How does a binder grip the side of a β-sheet, where greasy side chains lie among charged ones and glycines leave the backbone exposed? It has to cover the nonpolar surface while giving partners to the polar groups it shields from water. That is the problem posed here by immunity protein 51 of a polymorphic toxin system from Actinomycetes.

Target sequence: MSQDSSSARSRAVRVDDTGVRRQLADGSEESVTWSDLSAVVIRVIPEGPWDEDVFFMLAGSDGAGTAVPSGDPAADALLERLQMLPGFDHDKFVEAMTTDADEAYVVWKASDRTS

The binder is a nanobody of 126 residues, starting from: AVQLQASGGGFVQPGGSLRLSCAASGFTVSDYAMGWFRQAPGKEREFVSAINAEVDITYYADSVKGRFTISRDNSKNTVYLQMNSLRAEDTATYYCARNKRFGVNFDIYDLSSWVWGQGTQVTVSS

Backbone model:
Amino acid sequence: MSQDSSSARSRAVRVDDTGVRRQLADGSEESVTWSDLSAVVIRVIPEGPWDEDVFFMLAGSDGAGTAVPSGDPAADALLERLQMLPGFDHDKFVEAMTTDADEAYVVWKASDRTS
Amino acid sequence: AVQLQASGGGFVQPGGSLRLSCAASGFTVSDYAMGWFRQAPGKEREFVSAINAEVDITYYADSVKGRFTISRDNSKNTVYLQMNSLRAEDTATYYCARNKRFGVNFDIYDLSSWVWGQGTQVTVSS
Repeated sequence: MSQDSSSARSRAVRVDDTGVRRQLADGSEESVTWSDLSAVVIRVIPEGPWDEDVFFMLAGSDGAGTAVPSGDPAADALLERLQMLPGFDHDKFVEAMTTDADEAYVVWKASDRTS
Repeated sequence: AVQLQASGGGFVQPGGSLRLSCAASGFTVSDYAMGWFRQAPGKEREFVSAINAEVDITYYADSVKGRFTISRDNSKNTVYLQMNSLRAEDTATYYCARNKRFGVNFDIYDLSSWVWGQGTQVTVSS
């Protein structure tokens, strides 16, 4: 199993009114603000090497973003915030959380925010 | 093992077009940001274009905006660069790259954050 240790392991995840911040084990930080958020993807990796098989991927502008494991202590708070986004696809979310397929589910995109 | 195989380079006259391909193996191209960089002799490798993981958010160097288009075909695990209106200044070795970070976070300008494939030569000359 080969992975970049800086990209796979979380030390802390924080969800607040401004956005999401994820500290990694190597001391680096990934973040995205709610106002900059462009897409939310649920990535299911049944063969994942990190003891995690579901990630909430949050993409912002200019390469900003993070990927929060579903097992993280902050995942429930994150999901509560995400499900309040207008247009969040609750059916795809349920499918992503109940599947064992190796797939990605786009559950939200910012409509017209970037145009 | 991660492998990135770039192809499609060649000689072309100014104003011409080429399409570069990057066939990837050892990983799923949609799980990582993918990019194209180029390097002319005696110069540093410079960013050309990138496409984000999972979503079709694309990024371009100012010098290529409107002329180059990056795309991804997940069924072929392949990334493309369509280069139109080519100029002599576009002459370089073009490299396909995968960001080391899983997911949607990446730093375009941190060259150490990318995994590199072999390059393909593009030469624009009359």

Residues are numbered sequentially along each chain, not by an antibody scheme. All structures and binding effects come from computer models, and none is measured.

At the start, the binder's Asp31 (in loop CDR1) and Glu54 (CDR2) form salt bridges with target Arg43. In CDR3, Arg101 pairs with target Glu30, Phe102 and Val104 cover nonpolar surface, and Asn105 and Phe106 hydrogen-bond to the target's backbone around Gly63.

Trial 1. Claim: the variant with G103Y and V104L is a better binder than the starting design. Agree or disagree?

Result: Disagree; it is predicted to bind worse. In the starting CDR3, Gly103 only grazes target Met57, while Val104 rests on target Met57, Ala59, Gly65 and Thr66. The variant cannot be placed reliably on the target. Added bulk may crowd the loop, though either change could be responsible.

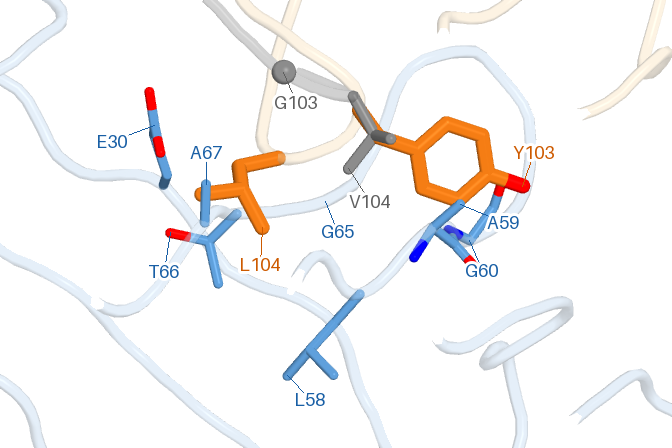
V104L and G103Y are laid onto the earlier pose, with old side chains gray, new ones orange and target residues, including Ala59, Gly65 and Thr66, blue. Each close-up shows one of several predicted models, with close polar atoms joined by dashes; the text follows the consensus of the predictions, so the two can differ.

Trial 2. Do K100R and F102V, both in CDR3, weaken binding?

Result: Yes, predicted binding falls sharply. The binder's Lys100 hardly reaches target Ser7, whereas Phe102 lies against target Ile45, Phe55 and Ala67. No dependable pose emerges for the variant. Valine may be too short for that nonpolar patch, but its effect cannot be separated from that of K100R.

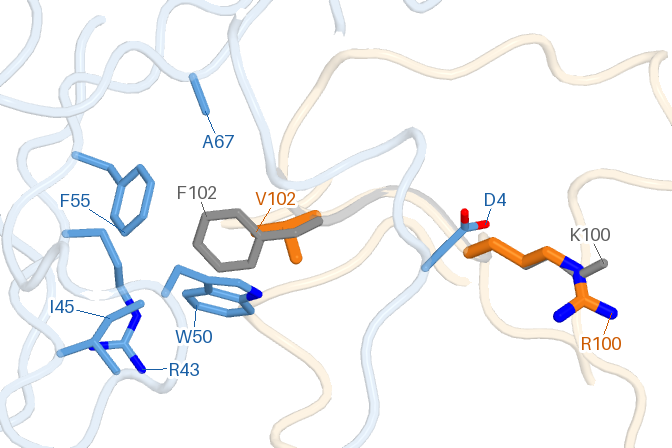
F102V and K100R are laid onto the earlier pose, with target Ile45, Phe55 and Ala67.

Trial 3. Would ordering V104I with F106Y give me a better binder than I have now?

Result: No, a far worse one is predicted. The binder's Val104 sits against the sheet, and its Phe106 covers target Gly63 while their backbones share a hydrogen bond. Each change adds little bulk, yet the variant's placement is uncertain, which suggests a tight fit at one or both positions.

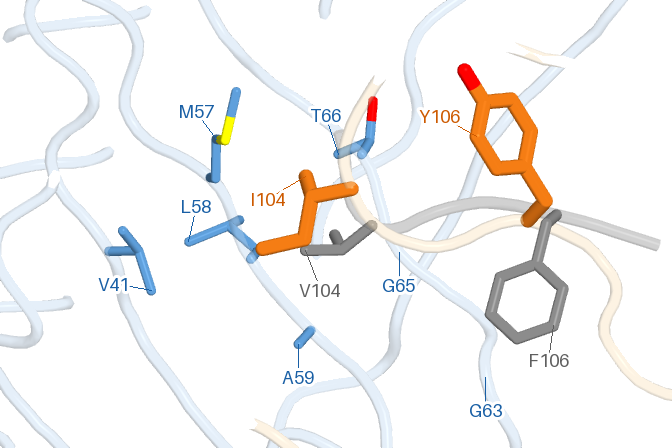
V104I and F106Y are shown with target Met57, Ala59, Gly63 and Gly65.

Trial 4. In what direction, if any, would Y59V and I108R move binding to the target?

Result: Upward, in the prediction, and both changes are carried forward. In CDR3, Ile108 has no steady partner, but Arg108 forms a salt bridge with target Asp62. In CDR2, Val59 still touches Asp62 but lacks the tyrosine's hydrogen bond to the target's Gly63 backbone. The binder shifts: its Ile57 meets target Ser38, and its Lys100 replaces Arg101 opposite target Glu30. The charge pair with Asp62 plausibly helps, although neither change is tested alone.

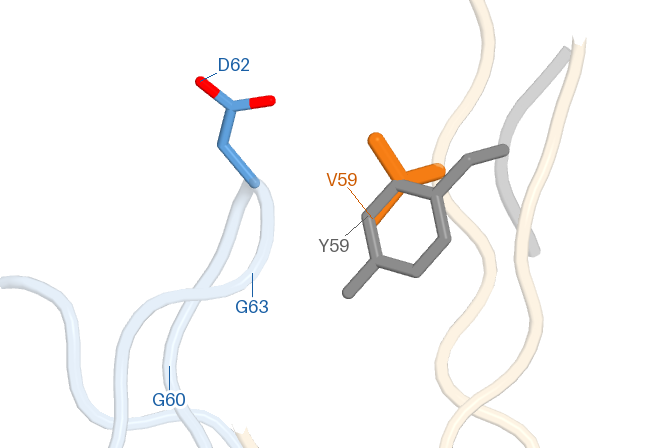
Y59V is shown with target Gly60, Asp62 and Gly63.

Trial 5. Does the F106T variant retain, exceed or fall short of the binding of the best design so far?

Result: It is predicted to fall far short. Threonine could in principle keep the backbone hydrogen bond to target Gly63, yet no trustworthy pose is found. The binder's phenyl ring therefore seems important in itself, perhaps because glycine lets a flat ring lie close against the backbone.

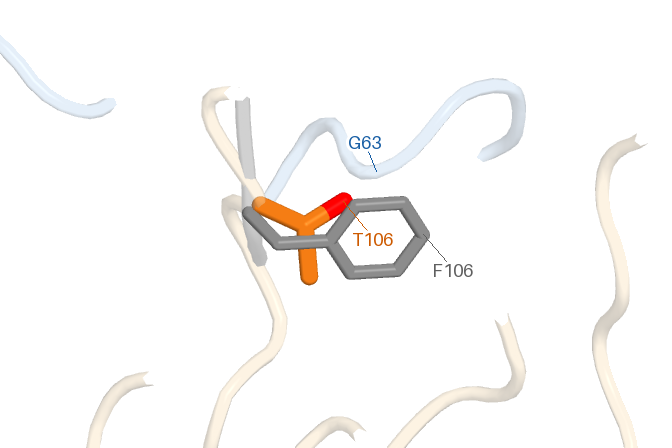
F106T is shown with target Gly63.

Trial 6. Claim: the I57L variant is a better binder than the best design so far. Agree or disagree?

Result: Agree, it is predicted to bind far better, and the change is kept. In CDR2, Ile57 touches target Ser38, while Leu57 also reaches target Ala59. Moving the side chain's branch outward probably improves the fit. Elsewhere, the binder's Glu54 regains target Val41 and its Arg101 meets target Leu24 and Ser28, though Lys100 loses its salt bridge.

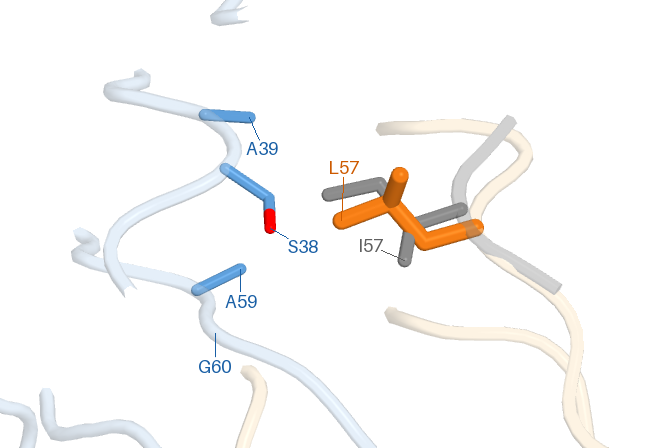
I57L is shown with target Ser38, Ala39, Ala59 and Gly60.

Trial 7. Do V59Y and F102Y weaken binding?

Result: Yes, the model says they do. The binder's Tyr59 touches target Asp62, as valine does. Its Phe102 lies against target Ile45, Pro49 and Phe55, whereas Tyr102 keeps Ile45 and trades the others for Arg43. The binder's Glu54 also loses target Met57, and Arg101 leaves target Leu24 and Ser28. Lost nonpolar contact may explain the decline, but neither change can be singled out.

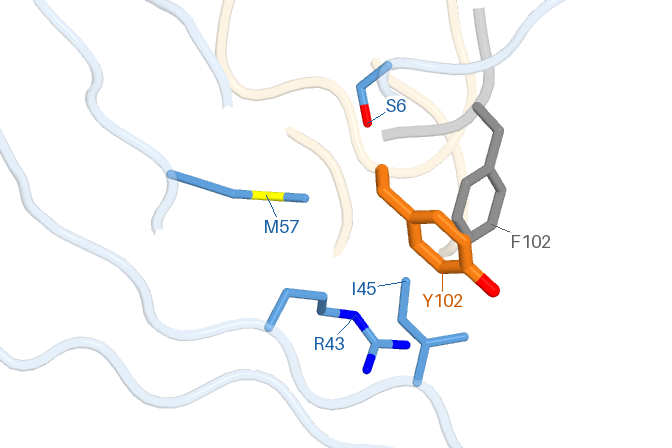
F102Y is shown with target Arg43, Ile45 and Met57, the old binder laid onto the new pose.

Trial 8. Would ordering V104F with N105G give me a better binder than I have now?

Result: No, a worse binder is expected. The binder's Phe104 keeps valine's contacts and adds target Val41 and Leu58, but Gly105 gives up asparagine's hold on target Glu30 and only skims Gly65. Nearby, the binder's Phe102 loses target Phe55. The larger ring apparently fails to offset these losses and may contribute to them.

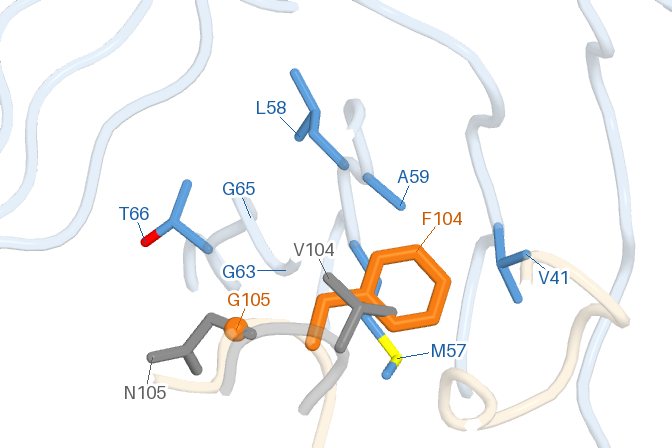
V104F and N105G are shown with target Val41, Met57, Leu58 and Gly65.

Trial 9. In what direction, if any, would V55M and N105L move binding?

Result: Steeply downward, as modelled. In CDR2, Met55 keeps valine's contact with target Ala39 and extends to target Val106 and Lys109. In CDR3, Leu105 trades target Glu30 for Ala59 and Thr66. The binder shifts, and its Asp31 and Glu54 lose their salt bridges to target Arg43, which probably costs more than the new packing returns.

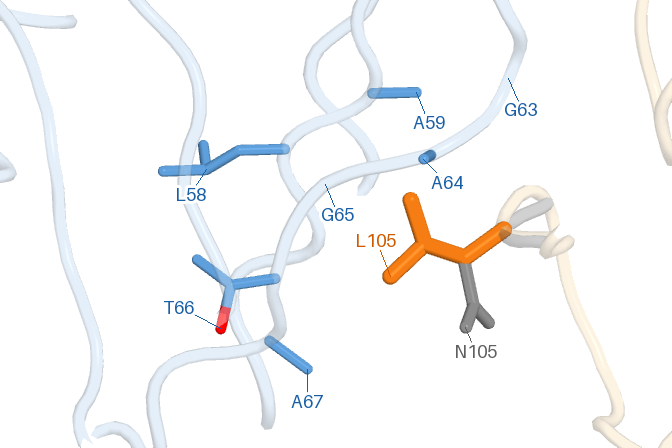
N105L is shown with target Ala59, Gly65 and Thr66, the old binder laid onto the new pose.

Trial 10. Does the variant with L57D and F102L retain, exceed or fall short of the binding of the best design so far?

Result: Its computed binding falls far short. The binder's Asp57 hydrogen-bonds to target Ser38 but loses leucine's packing there and on Ala59. Its Leu102 merely brushes target Ile45 and Met57, leaving the ring's patch largely uncovered, and the pose moves. Both changes remove nonpolar contact, so both may contribute.

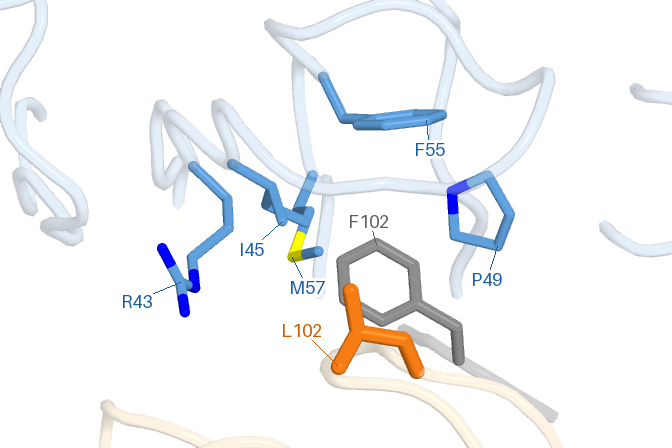
F102L is shown with target Ile45, Pro49, Phe55 and Met57.

Trial 11. Claim: the F106R variant is a better binder than the best design so far. Agree or disagree?

Result: Disagree; it is predicted to bind far worse. The binder's Phe106 now rests on target Asp62 as well as Gly63. Arginine might seem a natural partner for the aspartate, but the variant has no reliable placement. As with threonine, losing the flat nonpolar ring is the likely problem.

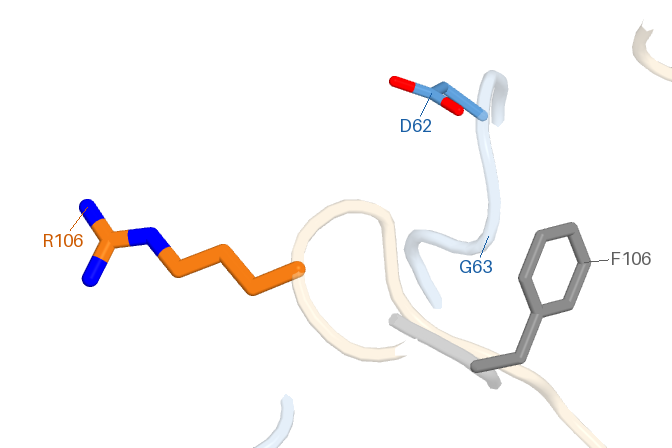
F106R is laid onto the earlier pose, with target Asp62 and Gly63.

Trial 12. Do D31N and E54Y weaken binding?

Result: No, they strengthen predicted binding, and both are carried forward. The binder gives up its salt bridges to target Arg43, which Asn31 scarcely reaches. Tyr54, however, lies against that arginine and hydrogen-bonds to it, while keeping glutamate's contacts with target Val41, Met57 and Ala104. A ring with a polar tip may suit this mixed surface better than a charge that is costly to take out of water, although the changes are only assessed together.

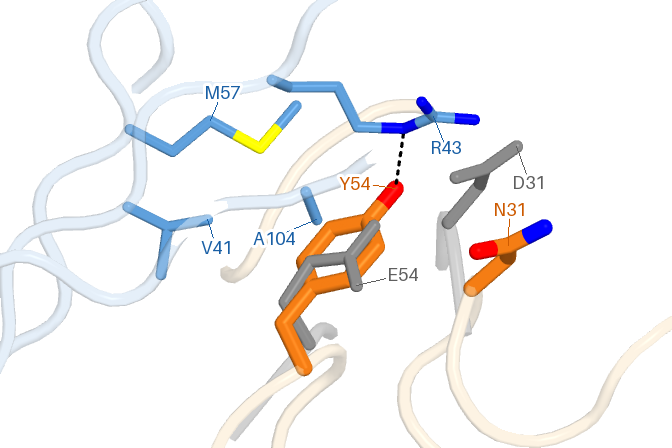
E54Y and D31N are shown with target Val41, Arg43, Met57 and Ala104.

Trial 13. Would ordering Y54G with N105G give me a better binder than I have now?

Result: No, the prediction is a worse binder. The binder's Gly54 loses the hold on target Arg43 and only grazes Val41 and Met57, while its Gly105 lacks asparagine's hydrogen bond to target Glu30. The binder's Asn31 picks up a hydrogen bond to Arg43, apparently too little to replace the missing side chains.

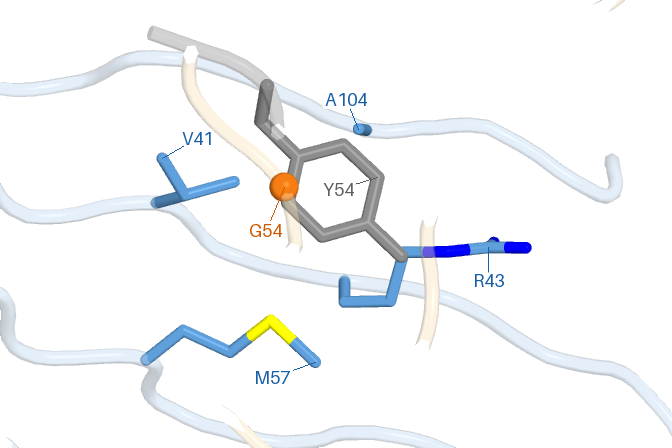
Y54G is shown with target Val41, Arg43, Met57 and Ala104.

Trial 14. In what direction, if any, would F102Y and N105S move binding?

Result: No direction; predicted binding stays about level, and the changes are not kept. The binder's Tyr102 retains target Ile45 and Met57, loses Pro49 and Phe55, and gains a hydrogen bond to Arg43. Its Ser105 preserves the hydrogen bond to target Glu30 and the contact with Gly65. Each change may be tolerated, or their effects may cancel.

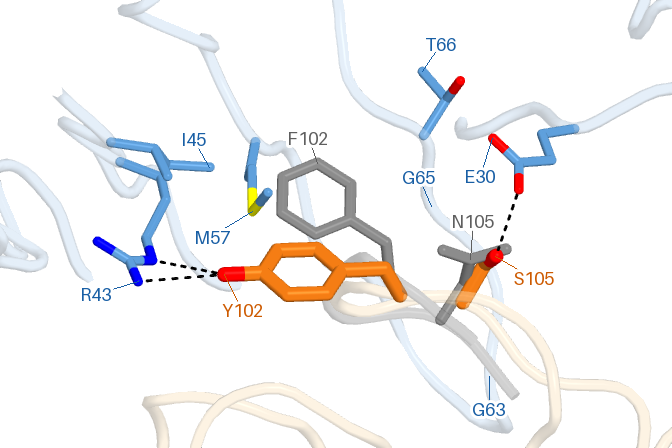
F102Y and N105S are shown with target Glu30, Arg43, Ile45, Met57 and Gly65.

Trial 15. Does the variant with N52R and L57N retain, exceed or fall short of the binding of the best design so far?

Result: It is expected to fall short. In CDR2, Asn52 hardly meets the target, whereas Arg52 touches target Ala59 and Gly63 and hydrogen-bonds to the backbone of Gly60 and Ala64. But the binder's Asn57 loses leucine's close fit to target Ser38, and its Phe106 leaves target Asp62. The lost packing may outweigh the new hydrogen bonds.

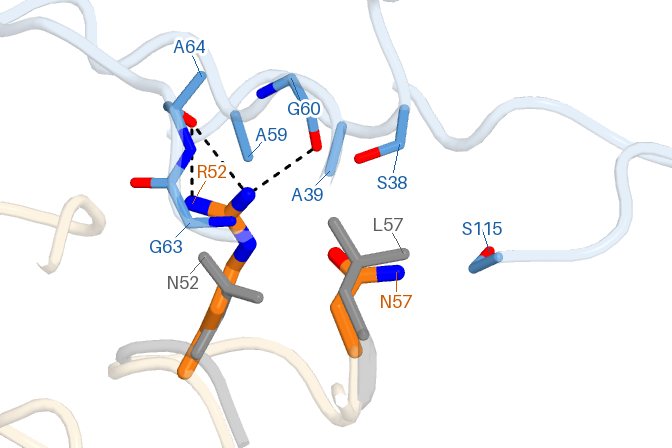
N52R and L57N are shown with target Ser38, Ala59, Gly60 and Ala64.

Trial 16. Claim: the variant with Y54Q and N105I is a better binder than the best design so far. Agree or disagree?

Result: Disagree; modelled binding is far worse. Of tyrosine's partners, the binder's Gln54 keeps only target Ala104. Its Ile105 spreads over target Met57 and Ala64 through Ala67, but its side chain cannot hydrogen-bond to Glu30. The binder's Phe102 also slips off target Pro49 and Phe55, so the damage seems to extend beyond the changed positions.

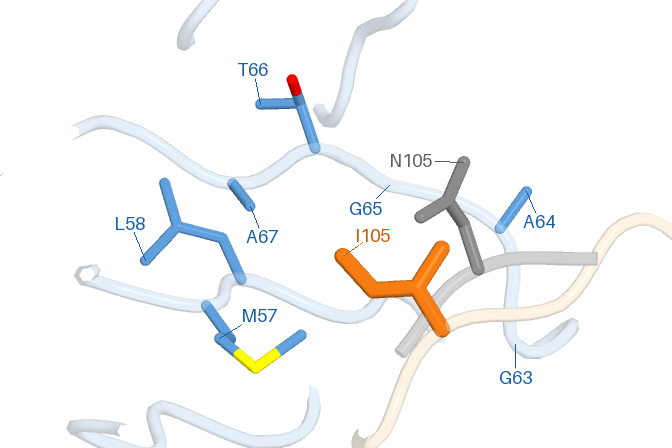
N105I is shown with target Met57, Ala64, Gly65, Thr66 and Ala67.

The best design overall comes from trial 12. It carries D31N, E54Y, I57L, Y59V and I108R, has a confidently modelled interface, and is predicted to bind far better than the start.

Its sequence is: AVQLQASGGGFVQPGGSLRLSCAASGFTVSNYAMGWFRQAPGKEREFVSAINAYVDLTVYADSVKGRFTISRDNSKNTVYLQMNSLRAEDTATYYCARNKRFGVNFDRYDLSSWVWGQGTQVTVSS

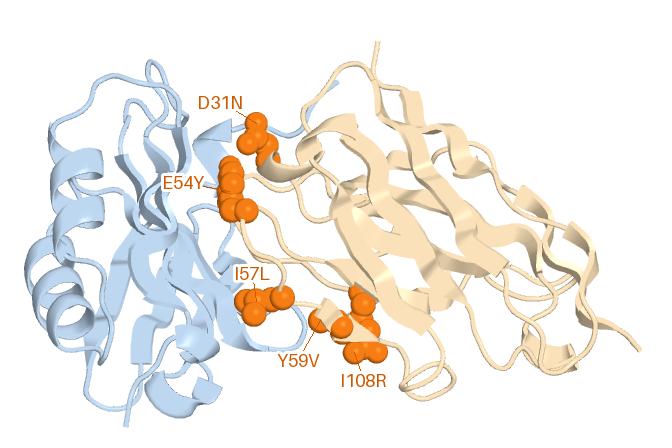
The whole final complex shows the target in pale blue and the binder in pale orange, with side chains that differ from the start as orange spheres.

So what does this target want from a binder? In CDR3, the predictions favor phenylalanine at 106 against target Asp62 and Gly63, and an aromatic ring at 102, most consistently phenylalanine, on the target's Ile45 patch. They also favor a compact valine at 104 over target Met57 and Ala59, a small hydrogen-bonding residue at 105 facing target Glu30, and arginines at 101 and 108 opposite target Glu30 and Asp62. In CDR2, they favor tyrosine at 54 against target Arg43 and leucine at 57 beside target Ser38, with valines at 55 and 59.

The evidence is cleanest for binder positions 57 and 106, where changes are made singly; the rest depends on paired changes and modelled contacts. The predictions argue against replacing the binder's Phe106, stripping the ring from 54 or 102, making 57 polar, enlarging 104, or putting glycine or a greasy side chain at 105.